Scientist: The target is an HPr family phosphocarrier protein from Thermoprotei: MTVEASFKILNRLGLHARPAALFVKTCRKFKSKIVIFKGDRMADAKNILQVLALDVNQGDEIKVVIEGEDEKEAYMEIENLIKKVLPEVDRG

The starting design is a 75-residue minibinder: SERDRMRPLVEEAYREHKQAFRRPIARGLDDDPAIQPRLLSLAILADDMYMAFRAGRAKEADLRRSLEIIKRGLQ

In silico complex, binder last:
Amino acid sequence: MTVEASFKILNRLGLHARPAALFVKTCRKFKSKIVIFKGDRMADAKNILQVLALDVNQGDEIKVVIEGEDEKEAYMEIENLIKKVLPEVDRG
Amino acid sequence: SERDRMRPLVEEAYREHKQAFRRPIARGLDDDPAIQPRLLSLAILADDMYMAFRAGRAKEADLRRSLEIIKRGLQ
């Protein structure tokens, strides 16, 4: 079974710079496989270079696909990170 | 102001820098232990410089020039 969810990226820097580092660090806490998509392009969410190269900017929508024993915990933390933490980290 | 005029050019250069990593990744260089640390260092440096520009600690022309140099180094 997998968890799939889509998020609109709200923070100013998207998934670049320190927001991207924080995103990857968060994903690495979990045993689940975590993949993010921007359209047809994909990145291993635990690979910082792939995430940076995905070119996710403010206002973009990404799909997050999570598969593993801790997939629900990962989803909850990723949702909180994208919706609340990242917008506060690079508000301006 | 000069900052206002230069901002669109800086944003474009930053976007082009982010996209320049597509070729090295397609070639598998993000998994090459001799190359991956260098690619990551360049990506982090560019983002840190962009953050300095956004915070007013760096000038637009210096950031844009640095991003172009980094992009060319990825060719």
């Amino acid at each position: 079974m997998t968890v799939e969810a889509s998020f609109k990226i709200l923070n100013r820097l998207g998934l670049h710079a320190r927001p991207a580092a924080l995103f990857v660090k968060t994903c690495r806490k979990f045993k689940s496989k975590i993949v993010i998509f921007k359209g047809d392009r994909m990145a291993d969410a635990k690979n910082i270079l792939q995430v940076l190269a995905l070119d996710v900017n403010q206002g973009d929508e990404i799909k997050v696909v999570i598969e593993g024993e801790d997939e629900k915990e990962a989803y909850m933390e990723i949702e909180n990170l994208i919706k609340k933490v990242l917008p506060e980290v690079d508000r301006g | 102001s000069e900052r206002d005029r230069m901002r669109p050019l800086v944003e474009e250069a930053y976007r082009e820098h982010k996209q320049a990593f597509r070729r090295p990744i397609a070639r598998g260089l993000d998994d090459d232990p001799a190359i991956q640390p260098r690619l990551l260092s360049l990506a982090i440096l560019a983002d840190d410089m962009y953050m300095a520009f956004r915070a007013g600690r760096a000038k637009e022309a210096d950031l844009r020039r640095s991003l172009e140099i980094i992009k060319r180094g990825l060719q």

How does it sit on the target?

Colleague: It has no pose we can trust. All structures and binding changes here are computed predictions, not observations.

Scientist: Is F21I, in the binder's first helix, tolerated without loss of affinity?

Colleague: Yes, and predicted affinity even improves. A defined pose appears, with I21 against the target's A53. The smaller, branched side chain may fit where the ring cannot. This variant becomes the parent sequence, the one we edit and compare against.

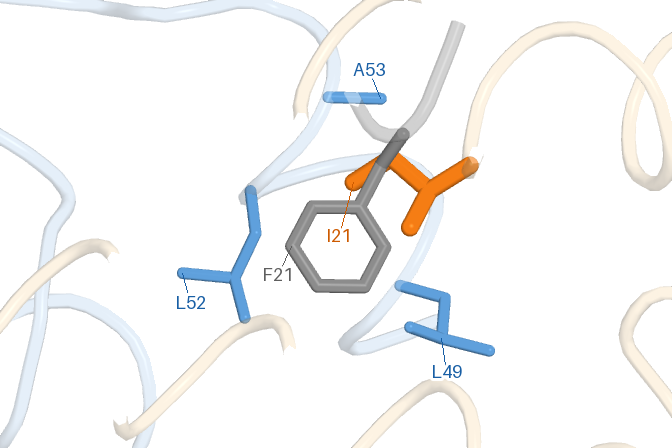
F21I near target L49, L52 and A53, with the old side chain gray, the new one orange and target residues blue. In every panel, a dashed line is a polar contact in that particular model; the text follows the consensus of the predictions, so the two can differ.

Scientist: Is the effect of K18R, L40M and M51G positive, negative, or null?

Colleague: Strongly negative in the model, and the pose becomes uncertain. In the parent, K18 hydrogen-bonds to the backbone of target L52 and touches D55. In helix 2, L40 rests on target I48 and L49, and M51 on target L13 and H16. Glycine removes a side chain and tends to loosen helices, but no swap is isolated.

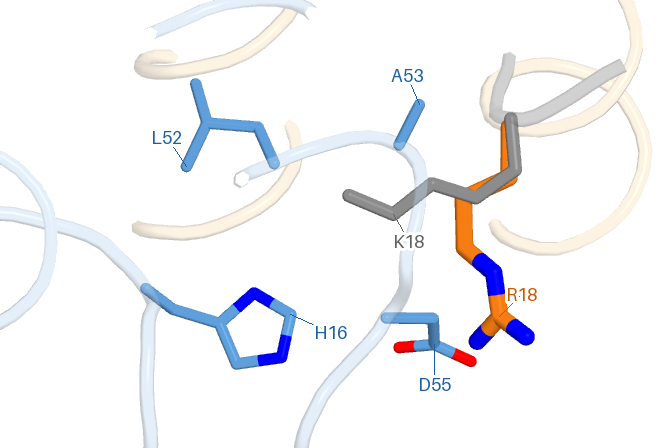
K18R overlaid on the parent's pose, near target H16, L52, A53 and D55.

Scientist: In which direction do R22D, I25L and Q36R push binding?

Colleague: Sharply downward, by prediction, with no reliable pose. The parent's R22 hydrogen-bonds to the backbone of target A53, despite the like-charged target R41 nearby. Its I25 touches target L49 and Q50, and its Q36 also meets L49. Aspartate might suit the charge, but cannot donate that bond.

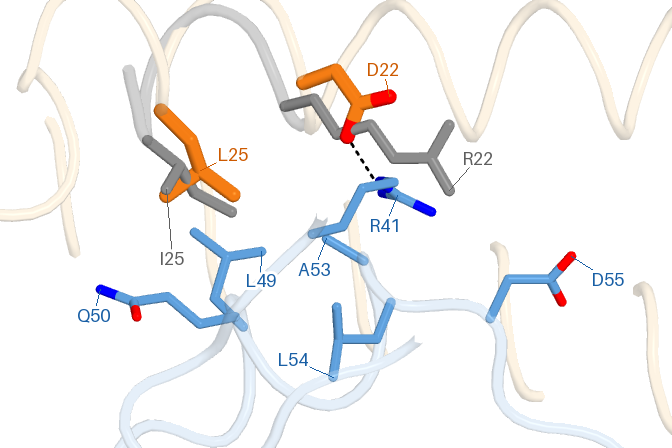
R22D and I25L near target R41, L49, Q50, A53, L54 and D55.

Scientist: Is the variant with Y14Q, Q36L and D47E a stronger binder?

Colleague: No, it's predicted to be much weaker, and its placement is unclear. The parent's Y14 hydrogen-bonds to target D55 and its D47 to target H16. Changing their reach could break both bonds, though Q36L, beside target L49, may contribute.

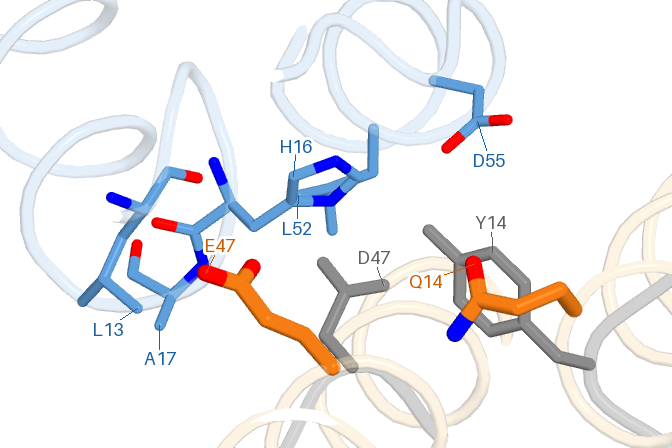
D47E and Y14Q overlaid on the parent's pose, near target L13, H16, A17, L52 and D55.

Scientist: Are R22K, D30E and L40M tolerated?

Colleague: No, much of the predicted affinity is lost, along with a dependable pose. D30, in the binder's loop, hydrogen-bonds to target N47 and Q50 in the parent. All three swaps preserve charge, so shape or length may be the trouble.

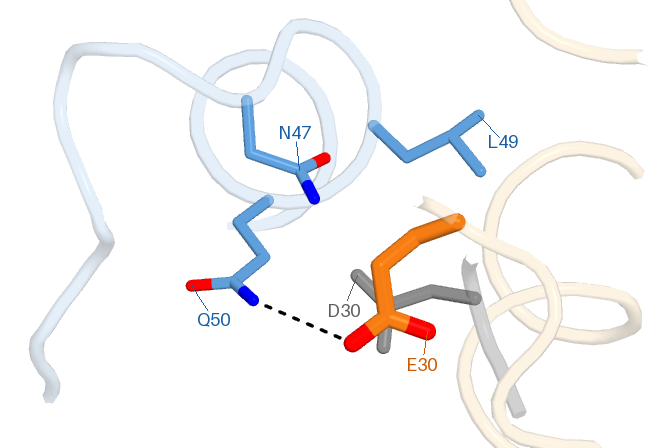
D30E near target N47, L49 and Q50.

Scientist: What is the effect of I21F, I25G and D31V?

Colleague: Strongly negative in the prediction, with no settled pose. Phenylalanine returns at 21, glycine strips the side chain that meets target L49 and Q50, and valine cannot replace loop residue D31's hydrogen bond to target N47. Each could cost something.

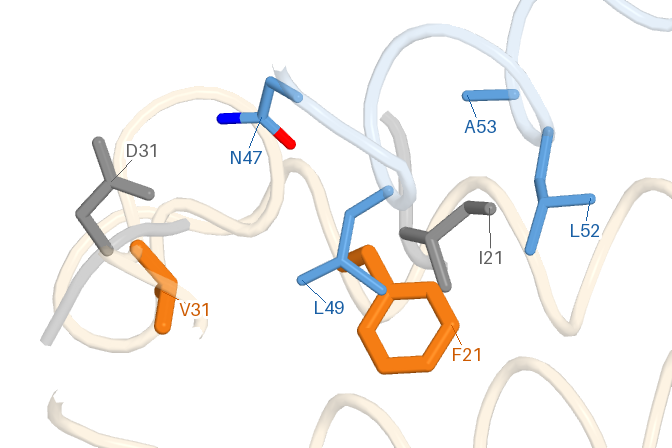
I21F and D31V near target N47, L49, L52 and A53.

Scientist: Which way does Y14H alone push binding?

Colleague: Downward in the model, and the pose turns doubtful. Histidine is shorter than tyrosine and may not reach target D55 in this arrangement.

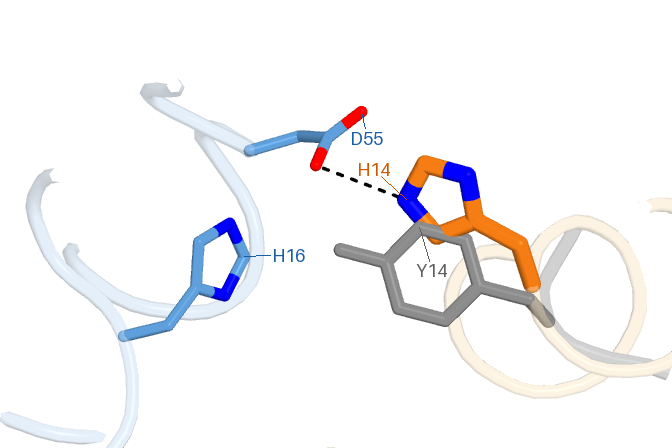
Y14H near target H16 and D55.

Scientist: Is the D4E variant a stronger binder?

Colleague: No, it's expected to bind about as well. Neither residue, early in helix 1, makes steady target contact. The binder's Y14 stops packing against target D55, apparently at little cost. We keep the parent.

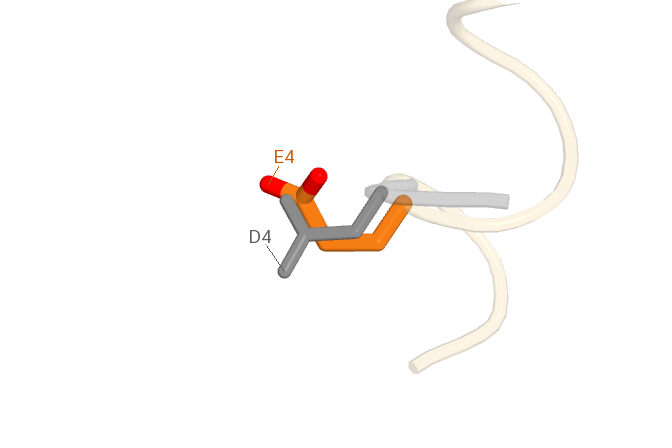
D4E, with no target residue close enough to draw.

Scientist: Is K71R tolerated?

Colleague: Yes, with predicted affinity about unchanged. This helix 3 position stays off the interface. Elsewhere, binder D47 gains a hydrogen bond to the backbone of target A17, while Y14 again loses its packing on target D55. The swap isn't kept.

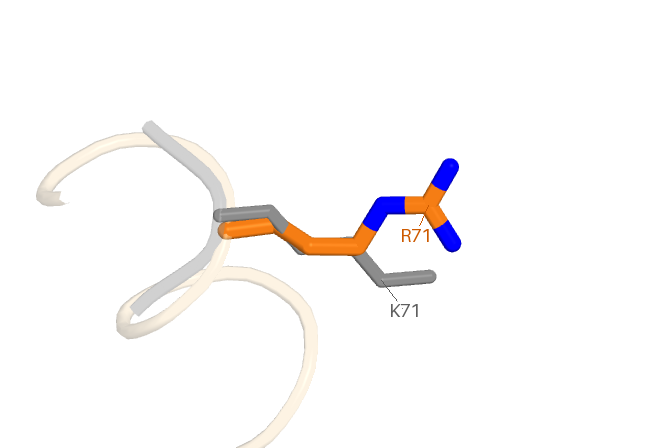
K71R, with no target residue close enough to draw.

Scientist: Is the effect of L39F positive, negative, or null?

Colleague: Negative, as modelled, and the pose is no longer secure. L39 in helix 2 lies against target L49. Phenylalanine is hydrophobic too, so its bulk and flat shape are the likelier problem.

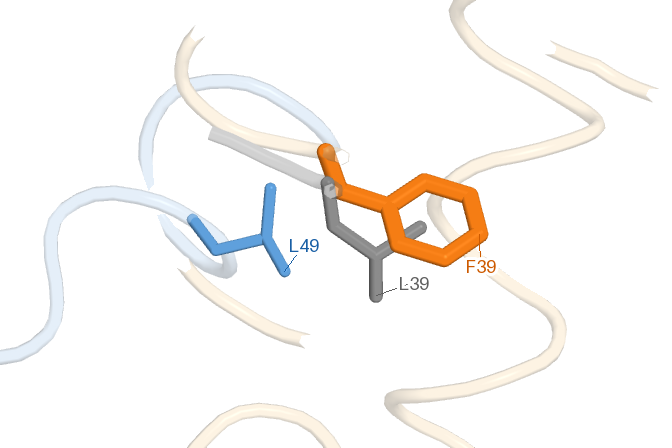
L39F beside target L49.

Scientist: Where do Y14N, K18R and R22H push binding?

Colleague: Downward, the model says, leaving the placement uncertain. Together they alter helix 1's hydrogen bonds to target D55 and to the backbone of L52 and A53. Shorter side chains at 14 and 22 may fall short of their partners.

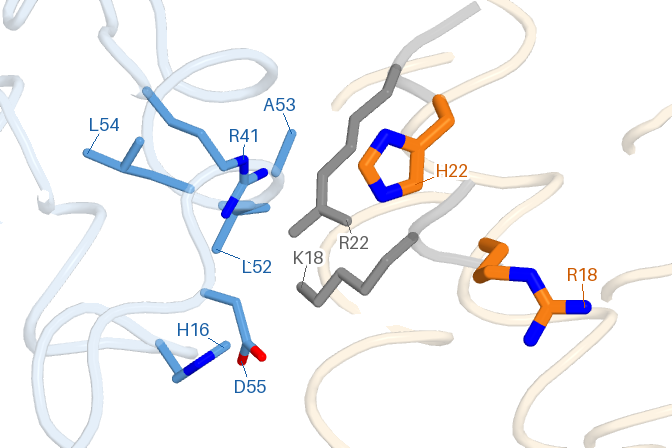
R22H and K18R near target H16, R41, L52, A53, L54 and D55.

Scientist: Is the variant with R22V, L40M and D48Q a stronger binder?

Colleague: No, it's predicted to be far weaker, without a clear pose. Valine cannot make R22's hydrogen bond, and methionine changes the shape facing target I48 and L49. The parent's D48 only grazes target A17, so its contacts say little.

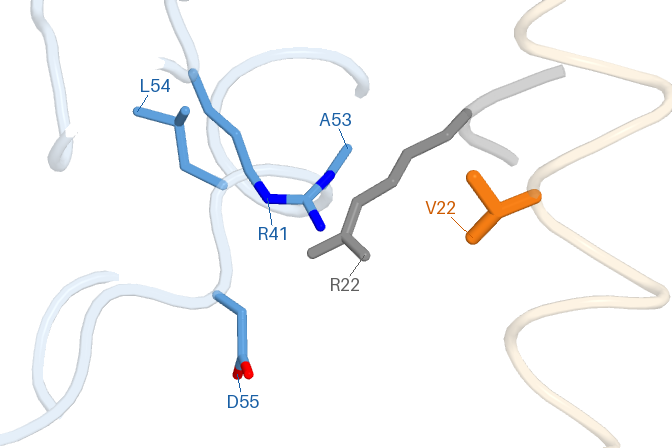
R22V overlaid on the parent's pose, near target R41, A53, L54 and D55.

Scientist: Are L40M, M51Y and R54L tolerated?

Colleague: No, predicted affinity drops and the pose is unresolved. Tyrosine may crowd target L13 and H16, where flexible M51 fits, while the parent's R54 just brushes target N57. Every L40M variant so far fares worse, but always with other swaps, so we can't blame it alone.

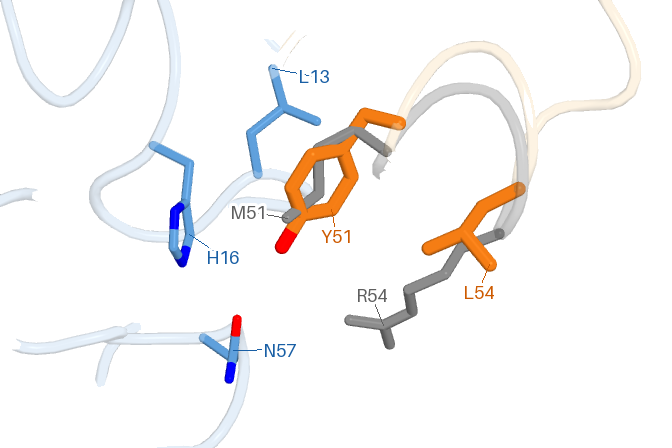
M51Y and R54L near target L13, H16 and N57.

Scientist: What is the effect of E16L, P24A and F53L?

Colleague: Strongly positive in the prediction, and this becomes the parent sequence. Positions 16 and 53 make no steady target contact before or after, and A24 gains only a light touch on target L49. But the pose shifts. Binder I21 now also meets target L49 and L52. Binder K18 trades its backbone hydrogen bond for a salt bridge with target D55, and Y14 lets go of D55. Removing proline may let helix 1 settle differently, though the three swaps share the credit.

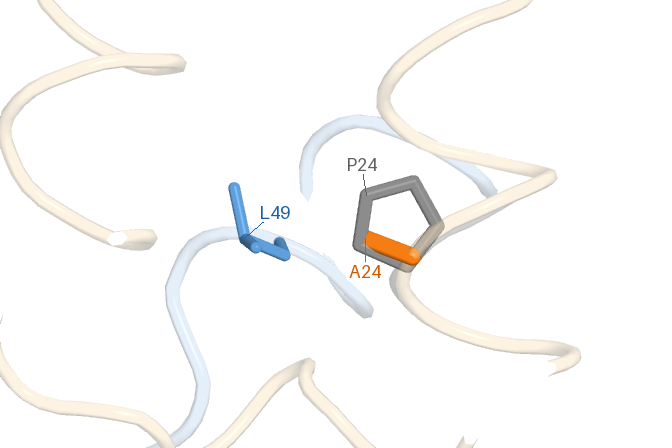
P24A near target L49, with the two designs overlaid.

Scientist: In which direction do K18L, D30L and R54E push binding?

Colleague: Steeply downward, by prediction, and no firm pose remains. Leucines can make neither K18's salt bridge nor D30's hydrogen bonds to target N47 and Q50. The parent's R54 now lies against target R12, so glutamate could relieve a repulsion, but any benefit is hidden.

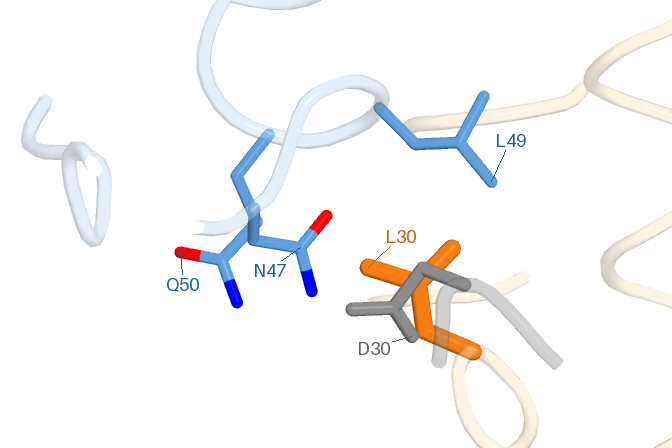
D30L near target N47, L49 and Q50.

Scientist: Is the L40T variant a stronger binder?

Colleague: No, it's modelled to bind about as well. L40 sits against target A17 and I48, whereas the smaller threonine only skims I48 and L49. Binder D47 gains a hydrogen bond to target A17's backbone, which may compensate. Leucine stays.

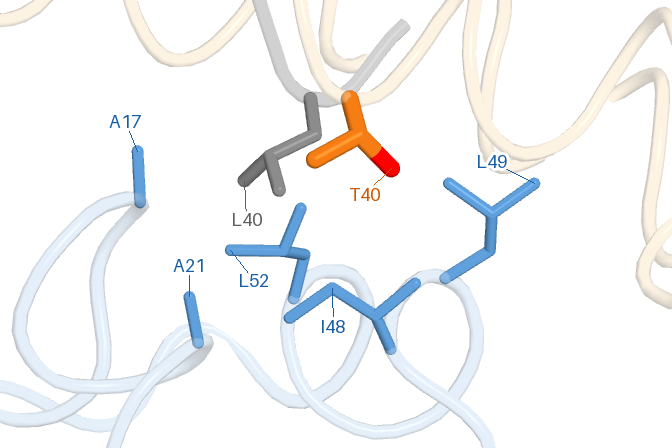
L40T near target A17, A21, I48, L49 and L52.

Scientist: Are Y14H, H17Q and P37E tolerated?

Colleague: Yes, and predicted affinity improves, so all three enter the parent sequence. None of these positions makes steady target contact before or after, and binder D47 loses its packing on target L13, so contacts don't explain the gain. Replacing proline might steady helix 2. Y14H alone hurts the earlier parent, where tyrosine bonds to target D55, but here that bond is already gone.

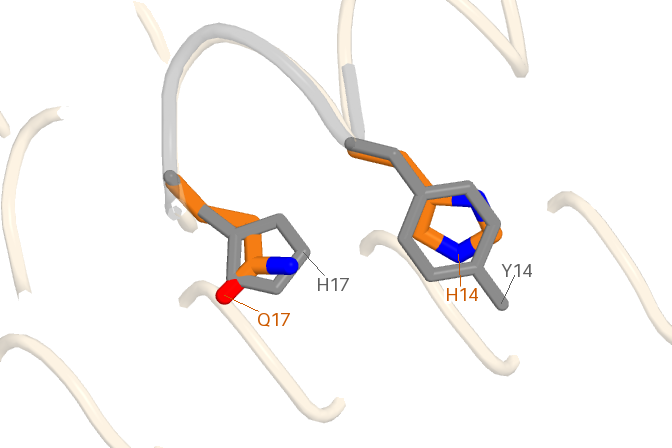
Y14H and H17Q, with no target residue close enough to draw.

Scientist: Is the effect of K18R alone positive, negative, or null?

Colleague: Essentially null in the model. Lysine's salt bridge with target D55 gives way to faint contacts with H16 and D55. Keeping the positive charge may be enough. We retain lysine.

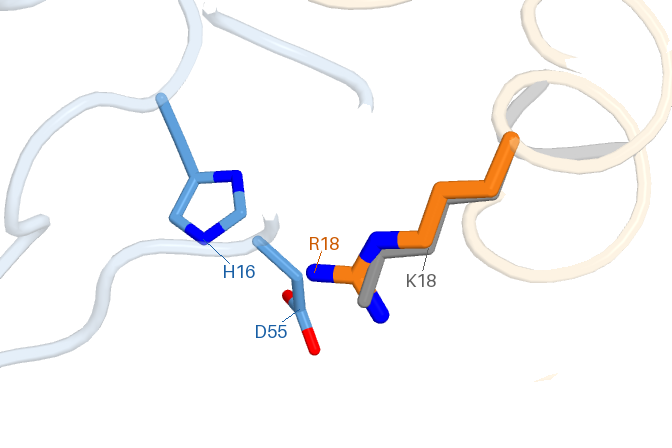
K18R near target H16 and D55.

Scientist: Which way does D30G push binding?

Colleague: Downward, as predicted by the model. Glycine still hydrogen-bonds to target N47 through its backbone, but the bond to Q50 and the packing on L49 disappear. Binder D47 regains target L13, apparently without making up the loss. The aspartate side chain seems to help anchor the loop, so it stays.

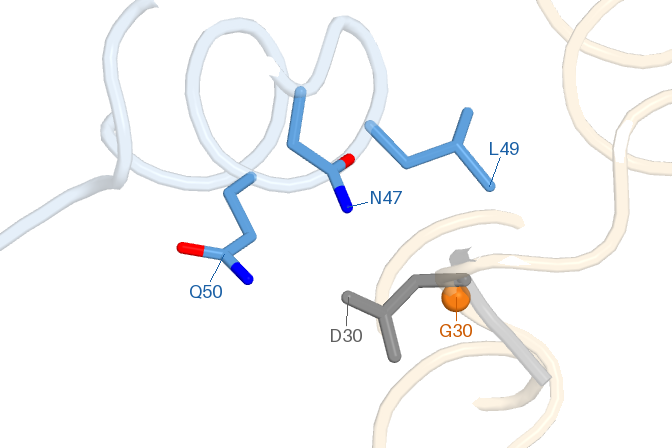
D30G near target N47, L49 and Q50.

Scientist: Which design comes out best?

Colleague: The one carrying Y14H, E16L, H17Q, F21I, P24A, P37E and F53L. It has a confidently modelled interface and is predicted to bind far better than the start.

Its sequence is: SERDRMRPLVEEAHRLQKQAIRRAIARGLDDDPAIQERLLSLAILADDMYMALRAGRAKEADLRRSLEIIKRGLQ

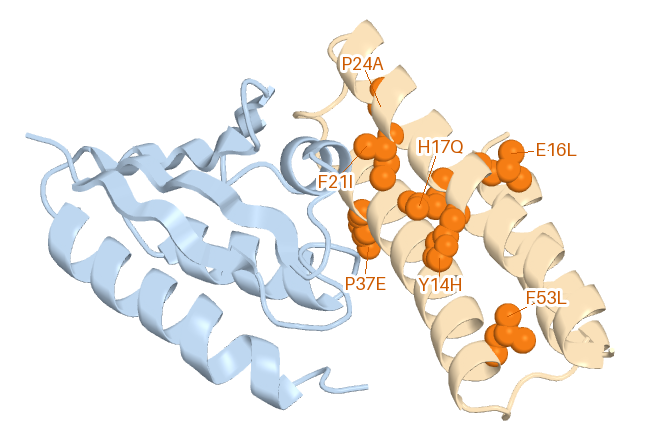
The final complex, with the target pale blue, the binder pale orange and side chains that differ from the start as orange spheres.

Scientist: So what does this target want from a binder?

Colleague: The predictions favor aliphatic side chains on the patch formed by target I48, L49, L52 and A53. Binder I21 and L39 fit there, and phenylalanine does worse at either position. Binder I25, Q36 and L40 extend that surface, though 40 also accepts threonine. Along helix 2, I44 and D47 meet target A17, while Y50 and M51 cover target L13.

Around that patch, they favor polar partners: loop aspartates at 30 and 31 for target N47, with D30 also reaching Q50, and a positive residue at 18 facing target D55. Binder D48 forms a salt bridge with target R18, though it is never tested alone.

Avoid rings at 21 and 39, and avoid removing the side chain at 30. Both improvements involving several swaps remove a helix proline and change positions with little or no target contact, so the predictions also favor attention to how the helices hold the binding residues in place.